# Nanobody replacements at a helical surface of an HNH endonuclease

The target was an HNH endonuclease from Bacteroidales, possibly a single domain of the full protein. The nanobody's site was a mostly helical surface, where aromatic and aliphatic side chains lay among polar and charged ones.

Target sequence: MAKFTGTKDEFIDLFGATLLTNAVKYYTRSIRKAGQCSHCGRQTELQAAHIKDTPGRIDIARDILERHYSTGGDTVEVDMQEFLERFYEAHLPLESHFIPLCDSCHKSYDIGAVRYRRPAGSNPFGRFGMPQKNRD

Starting nanobody: QVQLVESGGGLVQAGGSLRLSCAASGSFFVPLETGWYRQAPGKQREVVATSLLAVSIYYADSVKGRFTISRDNDKNTVDLQMNNLKPEDTADYYCRAELLDLGDGVYDYWGQGTQVTVSS

The two are predicted to dock like this:
Amino acid sequence: MAKFTGTKDEFIDLFGATLLTNAVKYYTRSIRKAGQCSHCGRQTELQAAHIKDTPGRIDIARDILERHYSTGGDTVEVDMQEFLERFYEAHLPLESHFIPLCDSCHKSYDIGAVRYRRPAGSNPFGRFGMPQKNRD
Amino acid sequence: QVQLVESGGGLVQAGGSLRLSCAASGSFFVPLETGWYRQAPGKQREVVATSLLAVSIYYADSVKGRFTISRDNDKNTVDLQMNNLKPEDTADYYCRAELLDLGDGVYDYWGQGTQVTVSS
Repeated sequence: MAKFTGTKDEFIDLFGATLLTNAVKYYTRSIRKAGQCSHCGRQTELQAAHIKDTPGRIDIARDILERHYSTGGDTVEVDMQEFLERFYEAHLPLESHFIPLCDSCHKSYDIGAVRYRRPAGSNPFGRFGMPQKNRD
Repeated sequence: QVQLVESGGGLVQAGGSLRLSCAASGSFFVPLETGWYRQAPGKQREVVATSLLAVSIYYADSVKGRFTISRDNDKNTVDLQMNNLKPEDTADYYCRAELLDLGDGVYDYWGQGTQVTVSS
């Protein structure tokens, strides 16, 4: 079973651009199927646009490491299967983290040319993101 | 090279139980979605049960309440407990796994199948 021991920064440096990116791409595969763009309504293949005001995958990963894997100081000991389970759960419901947009609307959203309201009932800090004492 | 090997199939009378097991061997980082599919003679393969990281579990309506999927991460196995079996459950049962490789993403693997026959 895959395990990691090191610092939180070492974990992120090793896995952040590879494993975690690939995991999120996998988790969002249903959003990226052909469907109706949430902004323009066009029936097309969609992208999973990350909602700007919510924690990204790196922030989520750091919080999981701190809450569940810290062994003292900055060191973590991680069962990678268990971590990926927590990481998946922290992205649920998917609509709290991603907006299904066509390519052009996604680009416009990223540069701030389009604003999109999150679906009613979204919680950007779901079960992973229970309020932190000093997040604000 | 990854291989999935099913076991536990056989002949059982209606109302009986069987436990199928699928063992994954080879080099991979983490199993993501794993599941069981079945194919009866002359029919298309259909999903029976899936588990994504033991978090999101799906059952076909025809097996809900009778079948249970479970994972053993230490043994790299995914099991299907089949209770209250019916003749219509007769099929070849196939294990499927989507396995995360560290550098290359997610790859899809199938076992060769195990036969389940339920007699009336």

All structures were predicted, and every verdict on binding was computed from them, not measured. Numbering ran sequentially along each chain, without an antibody scheme.

At the start, the binder's CDR1 loop reached target Met80, Leu84 and Arg29, CDR2 lay against target Tyr26, Tyr27 and Tyr88, and CDR3 met target Phe15, Leu19 and Tyr26. Each mutant was built on the running best and compared with it.

## CDR2 and the target's tyrosines

L53D/G105Q was a far poorer predicted binder than the start. Leu53 in CDR2 had nestled among target Tyr27, Leu84, Glu85 and Tyr88, while Gly105 in CDR3 only grazed target Asn22. The mutant could not be placed reliably. A carboxylate probably suited neither the nonpolar neighbours nor the glutamate, though the glutamine may have contributed.

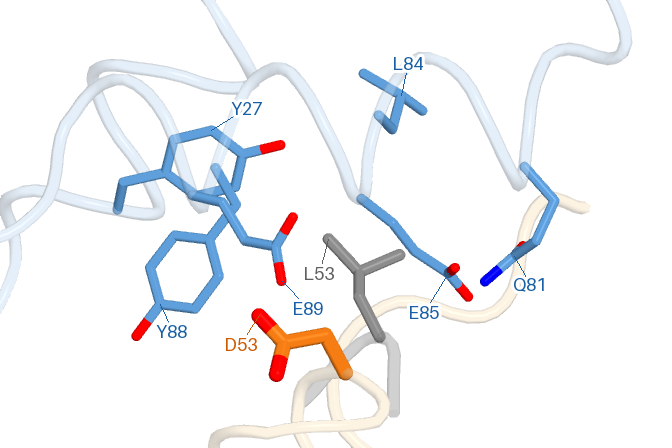
L53D overlaid on the earlier pose near target Tyr27, Leu84, Glu85 and Tyr88, with the old side chain gray, the new one orange and target residues blue. Throughout, dashed lines are the polar contacts of just the one model drawn; the text counts only contacts that most of the models share.

L53S alone gave a poorer predicted binder, again with an uncertain pose. Serine is small and uncharged, so losing leucine's nonpolar bulk appeared costly even without an added charge.

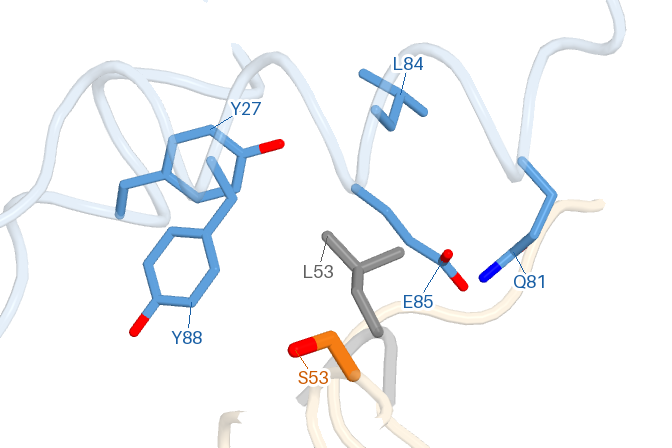
L53S overlaid on the earlier pose, beside target Tyr27, Leu84 and Tyr88.

With L53D/L100M, the nanobody was a much poorer predicted binder. Leu100 in CDR3 had rested against target Leu19, but no dependable pose showed what methionine did there. The recurring aspartate was the likelier cause, although it was never tested alone.

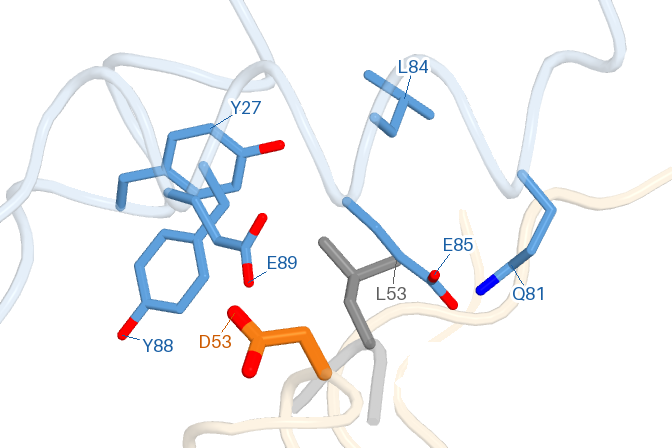
L53D from L53D/L100M, superimposed on the earlier pose near target Leu84, Glu85 and Tyr88.

L52F/A54S, both in CDR2, made a better predicted binder and became the running best. Binder Phe52 kept leucine's contacts with target Tyr26 and Tyr88 and added Tyr27. Binder Ala54 had only brushed target Glu85, whereas serine hydrogen-bonded to target Gln81 and Glu85, with a backbone bond to the latter as well. A ring among tyrosines and a hydroxyl beside polar partners were both plausible gains, but their shares could not be separated.

The pose also shifted, bringing binder Phe28 against target Ala2, Phe15 and Leu19. Binder Leu53 left target Tyr27, and binder Ser56 lost its hydrogen bond to target Tyr88.

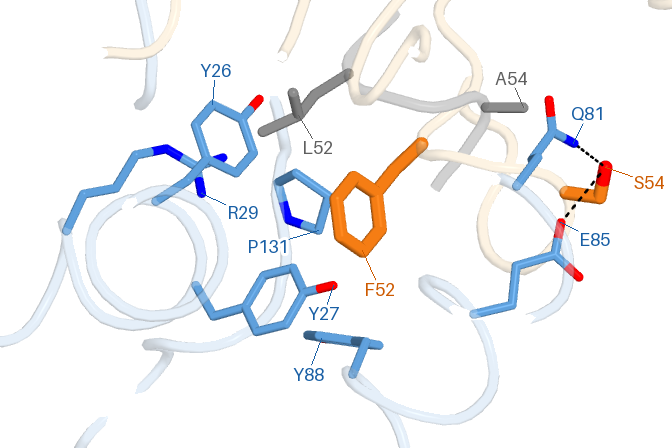
L52F/A54S with target Tyr26, Tyr27, Gln81, Glu85 and Tyr88.

## CDR3 and CDR1 along the target's N-terminal region

G105N/V106G in CDR3 was a comparable predicted binder and was not kept. Neither new residue held a steady contact, so binder Val106's packing against target Tyr26 disappeared. Binder Glu33 now leaned on that tyrosine and binder Glu98 formed a salt bridge with target Arg29, which may have compensated.

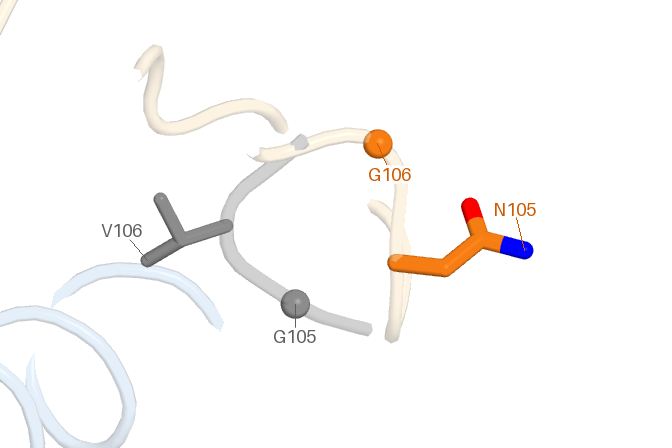
G105N/V106G with the old binder laid onto the new pose and no target residue near enough to draw.

F28L/Y58D produced a far poorer predicted binder. Phe28 in CDR1 had touched target Ala2, Phe15, Leu19 and Met80, whereas leucine made no lasting contact. The pose moved, and binder Val30 lost target Met80. Position 58 in CDR2 had no steady target contact before or after, so lost aromatic packing was the more visible explanation, though the aspartate could have acted indirectly.

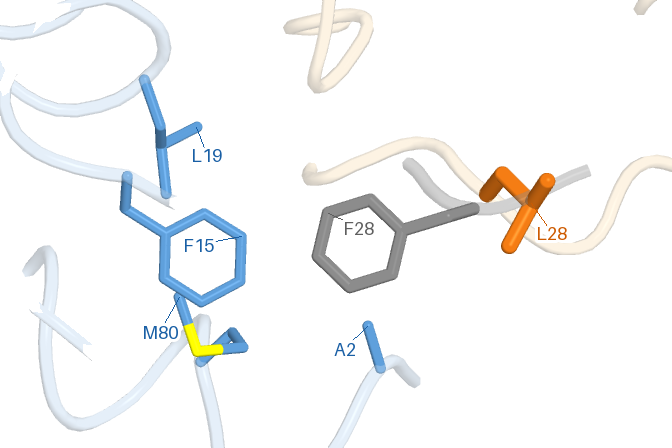
F28L beside target Ala2, Phe15, Leu19 and Met80.

G103F in CDR3 was a better predicted binder and was carried forward. The glycine had made a backbone hydrogen bond to target Asn22. Phenylalanine instead lay against target Leu14 and Phe15, while binder Asp104 took over the backbone bond and binder Leu102 met target Leu19. Covering this hydrophobic patch apparently outweighed binder Phe28's withdrawal from target Ala2, Phe15 and Leu19.

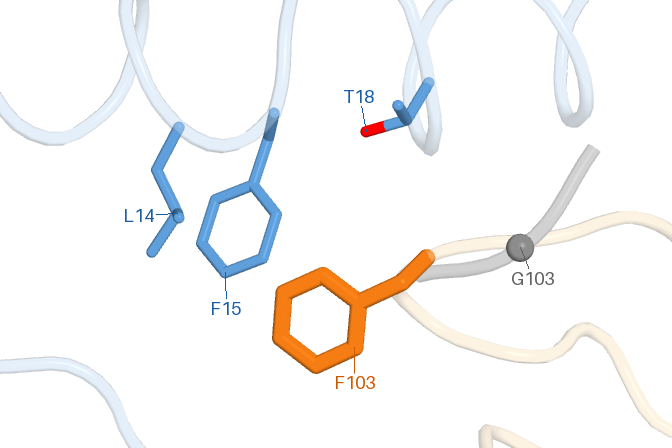
G103F beside target Leu14, Phe15 and Thr18.

At the same position, F103H gave a poorer predicted binder. Histidine left target Leu14 and Phe15 and merely skimmed target Asn22, which lost its bond to binder Asp104. A smaller, more polar ring seemed a weak substitute on this patch.

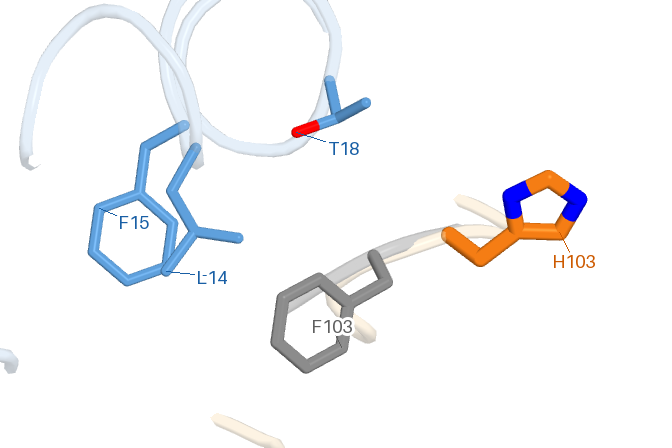
F103H beside target Leu14, Phe15 and Thr18.

## CDR2 around target Glu85 and Tyr88

F52W/L102V was a much poorer predicted binder. Binder Phe52 had sat among target Tyr26, Tyr27 and Tyr88, and binder Leu102 against target Leu19, but the mutant had no trustworthy pose. Tryptophan may have been too bulky, valine too short, or both.

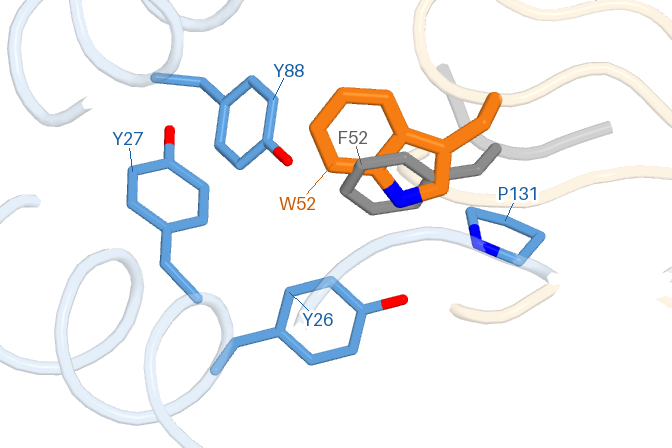
F52W with target Tyr26, Tyr27, Tyr88 and Pro131.

V55I/I57V in CDR2 yielded a better predicted binder, and both replacements joined the running best. Binder Ile55 touched target Glu85 and Tyr88 just as valine had, and position 57 made no stable contact in either form. Isoleucine's extra carbon might have filled the space more snugly, but the contacts did not explain the gain.

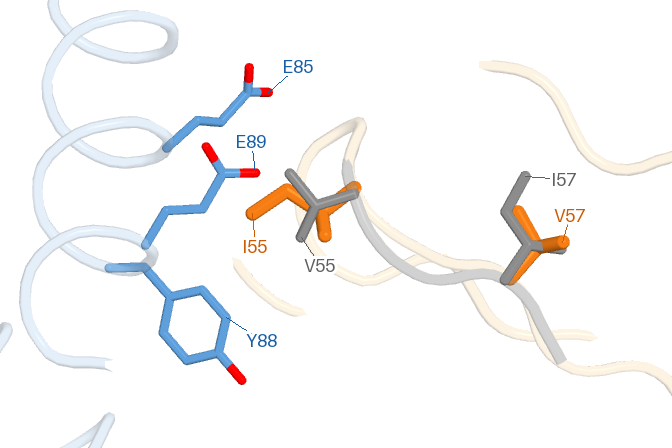
V55I/I57V with target Glu85, Tyr88 and Glu89.

I55K made the nanobody a far poorer predicted binder. Despite the nearby glutamates, lysine formed no salt bridge and scarcely reached target Glu85. Binder Phe52 also lost target Tyr26, Tyr27 and Tyr88, although binder Leu53 picked up the last. A compact, branched side chain at position 55 probably helped seat the loop.

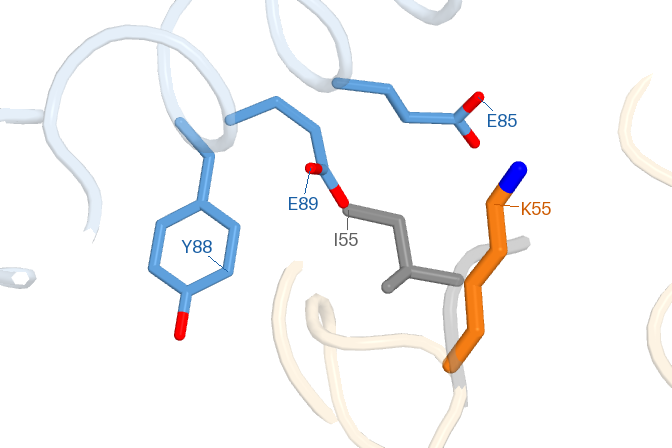
I55K beside target Glu85, Tyr88 and Glu89.

The mutant F52R/I55L was likewise a far poorer predicted binder. Binder Arg52 found no steady partner where phenylalanine had engaged the tyrosines, and binder Leu55 only grazed target Glu85. Binder Ser54 exchanged its hydrogen bonds to target Gln81 and Glu85 for bonding to Glu89. Either the new charge or the altered branching could have unsettled CDR2.

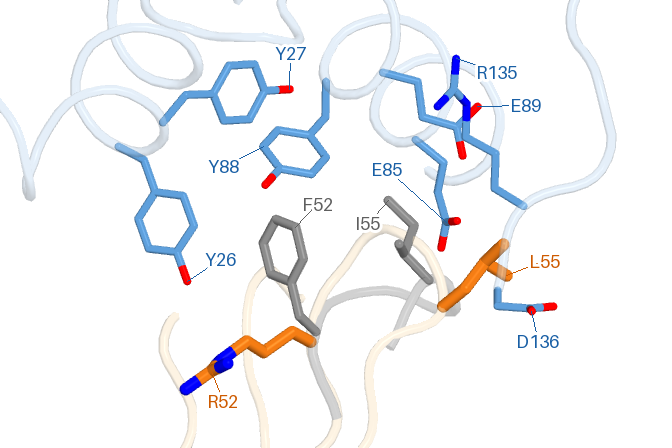
F52R/I55L with target Tyr26, Tyr27, Glu85, Tyr88 and Glu89.

## The loops facing target Met80 and Tyr26

V30Q/G105R gave a much poorer predicted binder. Val30 in CDR1 had fitted against target Met80, Gln81 and Leu84, while binder Gly105 lay at the fringe by target Asn22. The new pose was too uncertain to read. Glutamine may have been too polar for its surroundings, or arginine too large for a glycine position.

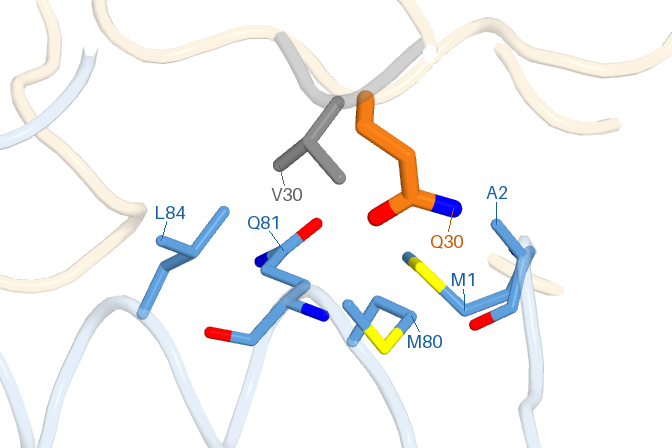
V30Q overlaid on the earlier pose near target Met80, Gln81 and Leu84.

L32P in CDR1 was a far poorer predicted binder. The leucine had rested on target Tyr26, and with proline no reliable placement emerged. Proline removes a backbone NH and restricts the chain, so it may have distorted the loop besides giving up that packing.

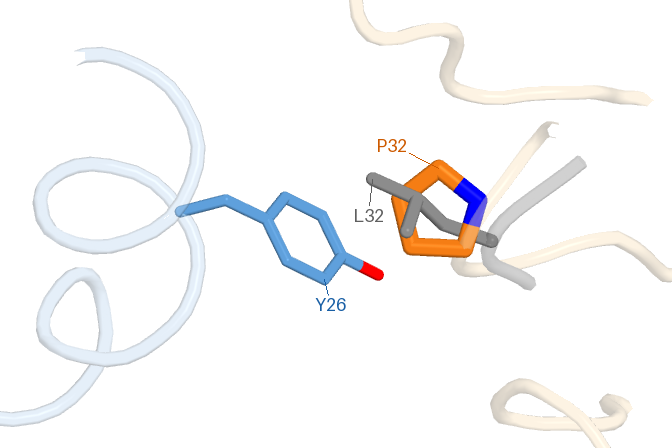
L32P beside target Tyr26.

In CDR3, E98P/D104P resulted in a much poorer predicted binder. Binder Glu98 had lain against target Tyr26 and hydrogen-bonded to it, and binder Asp104 had made the backbone bond to target Asn22. Neither proline kept a steady contact. The pose shifted, and binder Glu33 lost its salt bridge to target Arg29. Lost hydrogen bonds and a reshaped loop were both plausible causes.

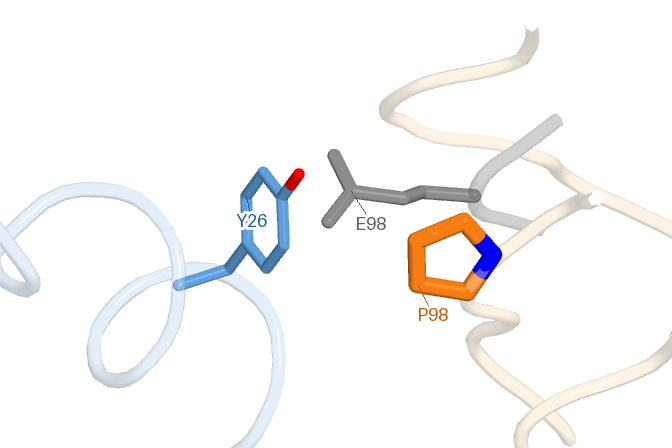
E98P beside target Tyr26.

F52Y in CDR2 was a far poorer predicted binder, although it added only a hydroxyl. The ring still met target Tyr26 and Tyr88 but lost Tyr27, and binder Ser54 lost its hydrogen bond to target Gln81. The site seemed to leave little room for extra size or polarity, consistent with the tryptophan and arginine mutants.

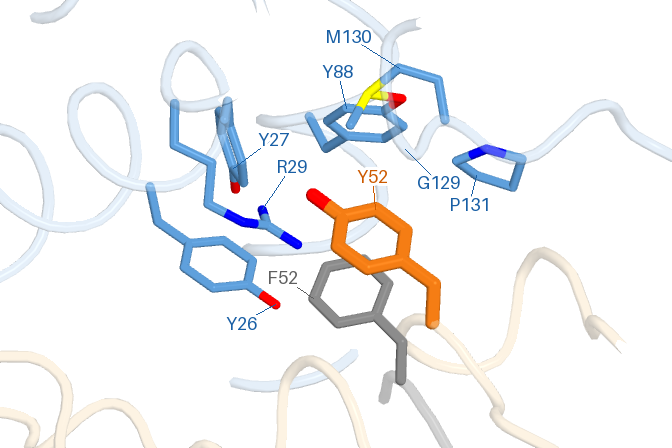
F52Y with target Tyr26, Tyr27, Arg29, Tyr88 and Pro131.

## The whole interface

The overall best carried L52F/A54S/V55I/I57V/G103F. It was a far better predicted binder than the start, with a confidently modelled interface.

Final nanobody: QVQLVESGGGLVQAGGSLRLSCAASGSFFVPLETGWYRQAPGKQREVVATSFLSISVYYADSVKGRFTISRDNDKNTVDLQMNNLKPEDTADYYCRAELLDLFDGVYDYWGQGTQVTVSS

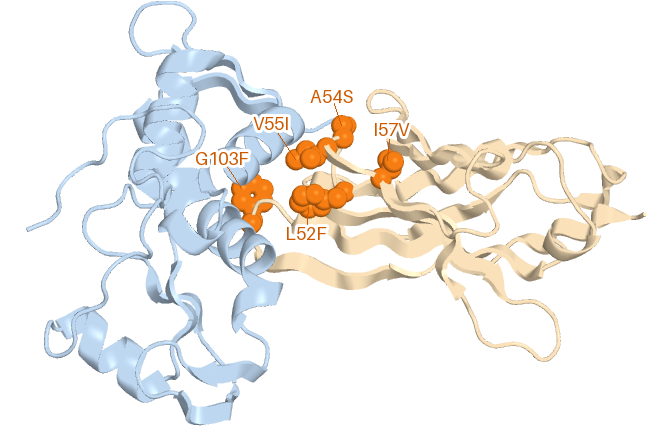
The final complex, with the target pale blue, the binder pale orange and side chains that differ from the start as orange spheres.

The predictions favored hydrophobic packing supported by hydrogen bonds. In CDR2, that meant phenylalanine at 52 among target Tyr26, Tyr27 and Tyr88, leucine at 53, serine at 54 for target Gln81 and Glu85, and a branched nonpolar residue such as isoleucine at 55, though the gains in this loop came from paired replacements. In CDR3, they favored a nonpolar ring at 103 over target Leu14 and Phe15. Retained support came from binder Val30 against target Met80 and Leu84, binder Leu32 and Glu98 at target Tyr26, and binder Glu33 opposite target Arg29.

Single replacements argued against serine at binder position 53, tyrosine at 52, lysine at 55, histidine at 103 and proline at 32. Paired ones cast suspicion on aspartate at 53, tryptophan or arginine at 52, glutamine at 30 and prolines in CDR3. Above all, the predictions disfavored adding polarity or charge where the binder's nonpolar side chains were already seated.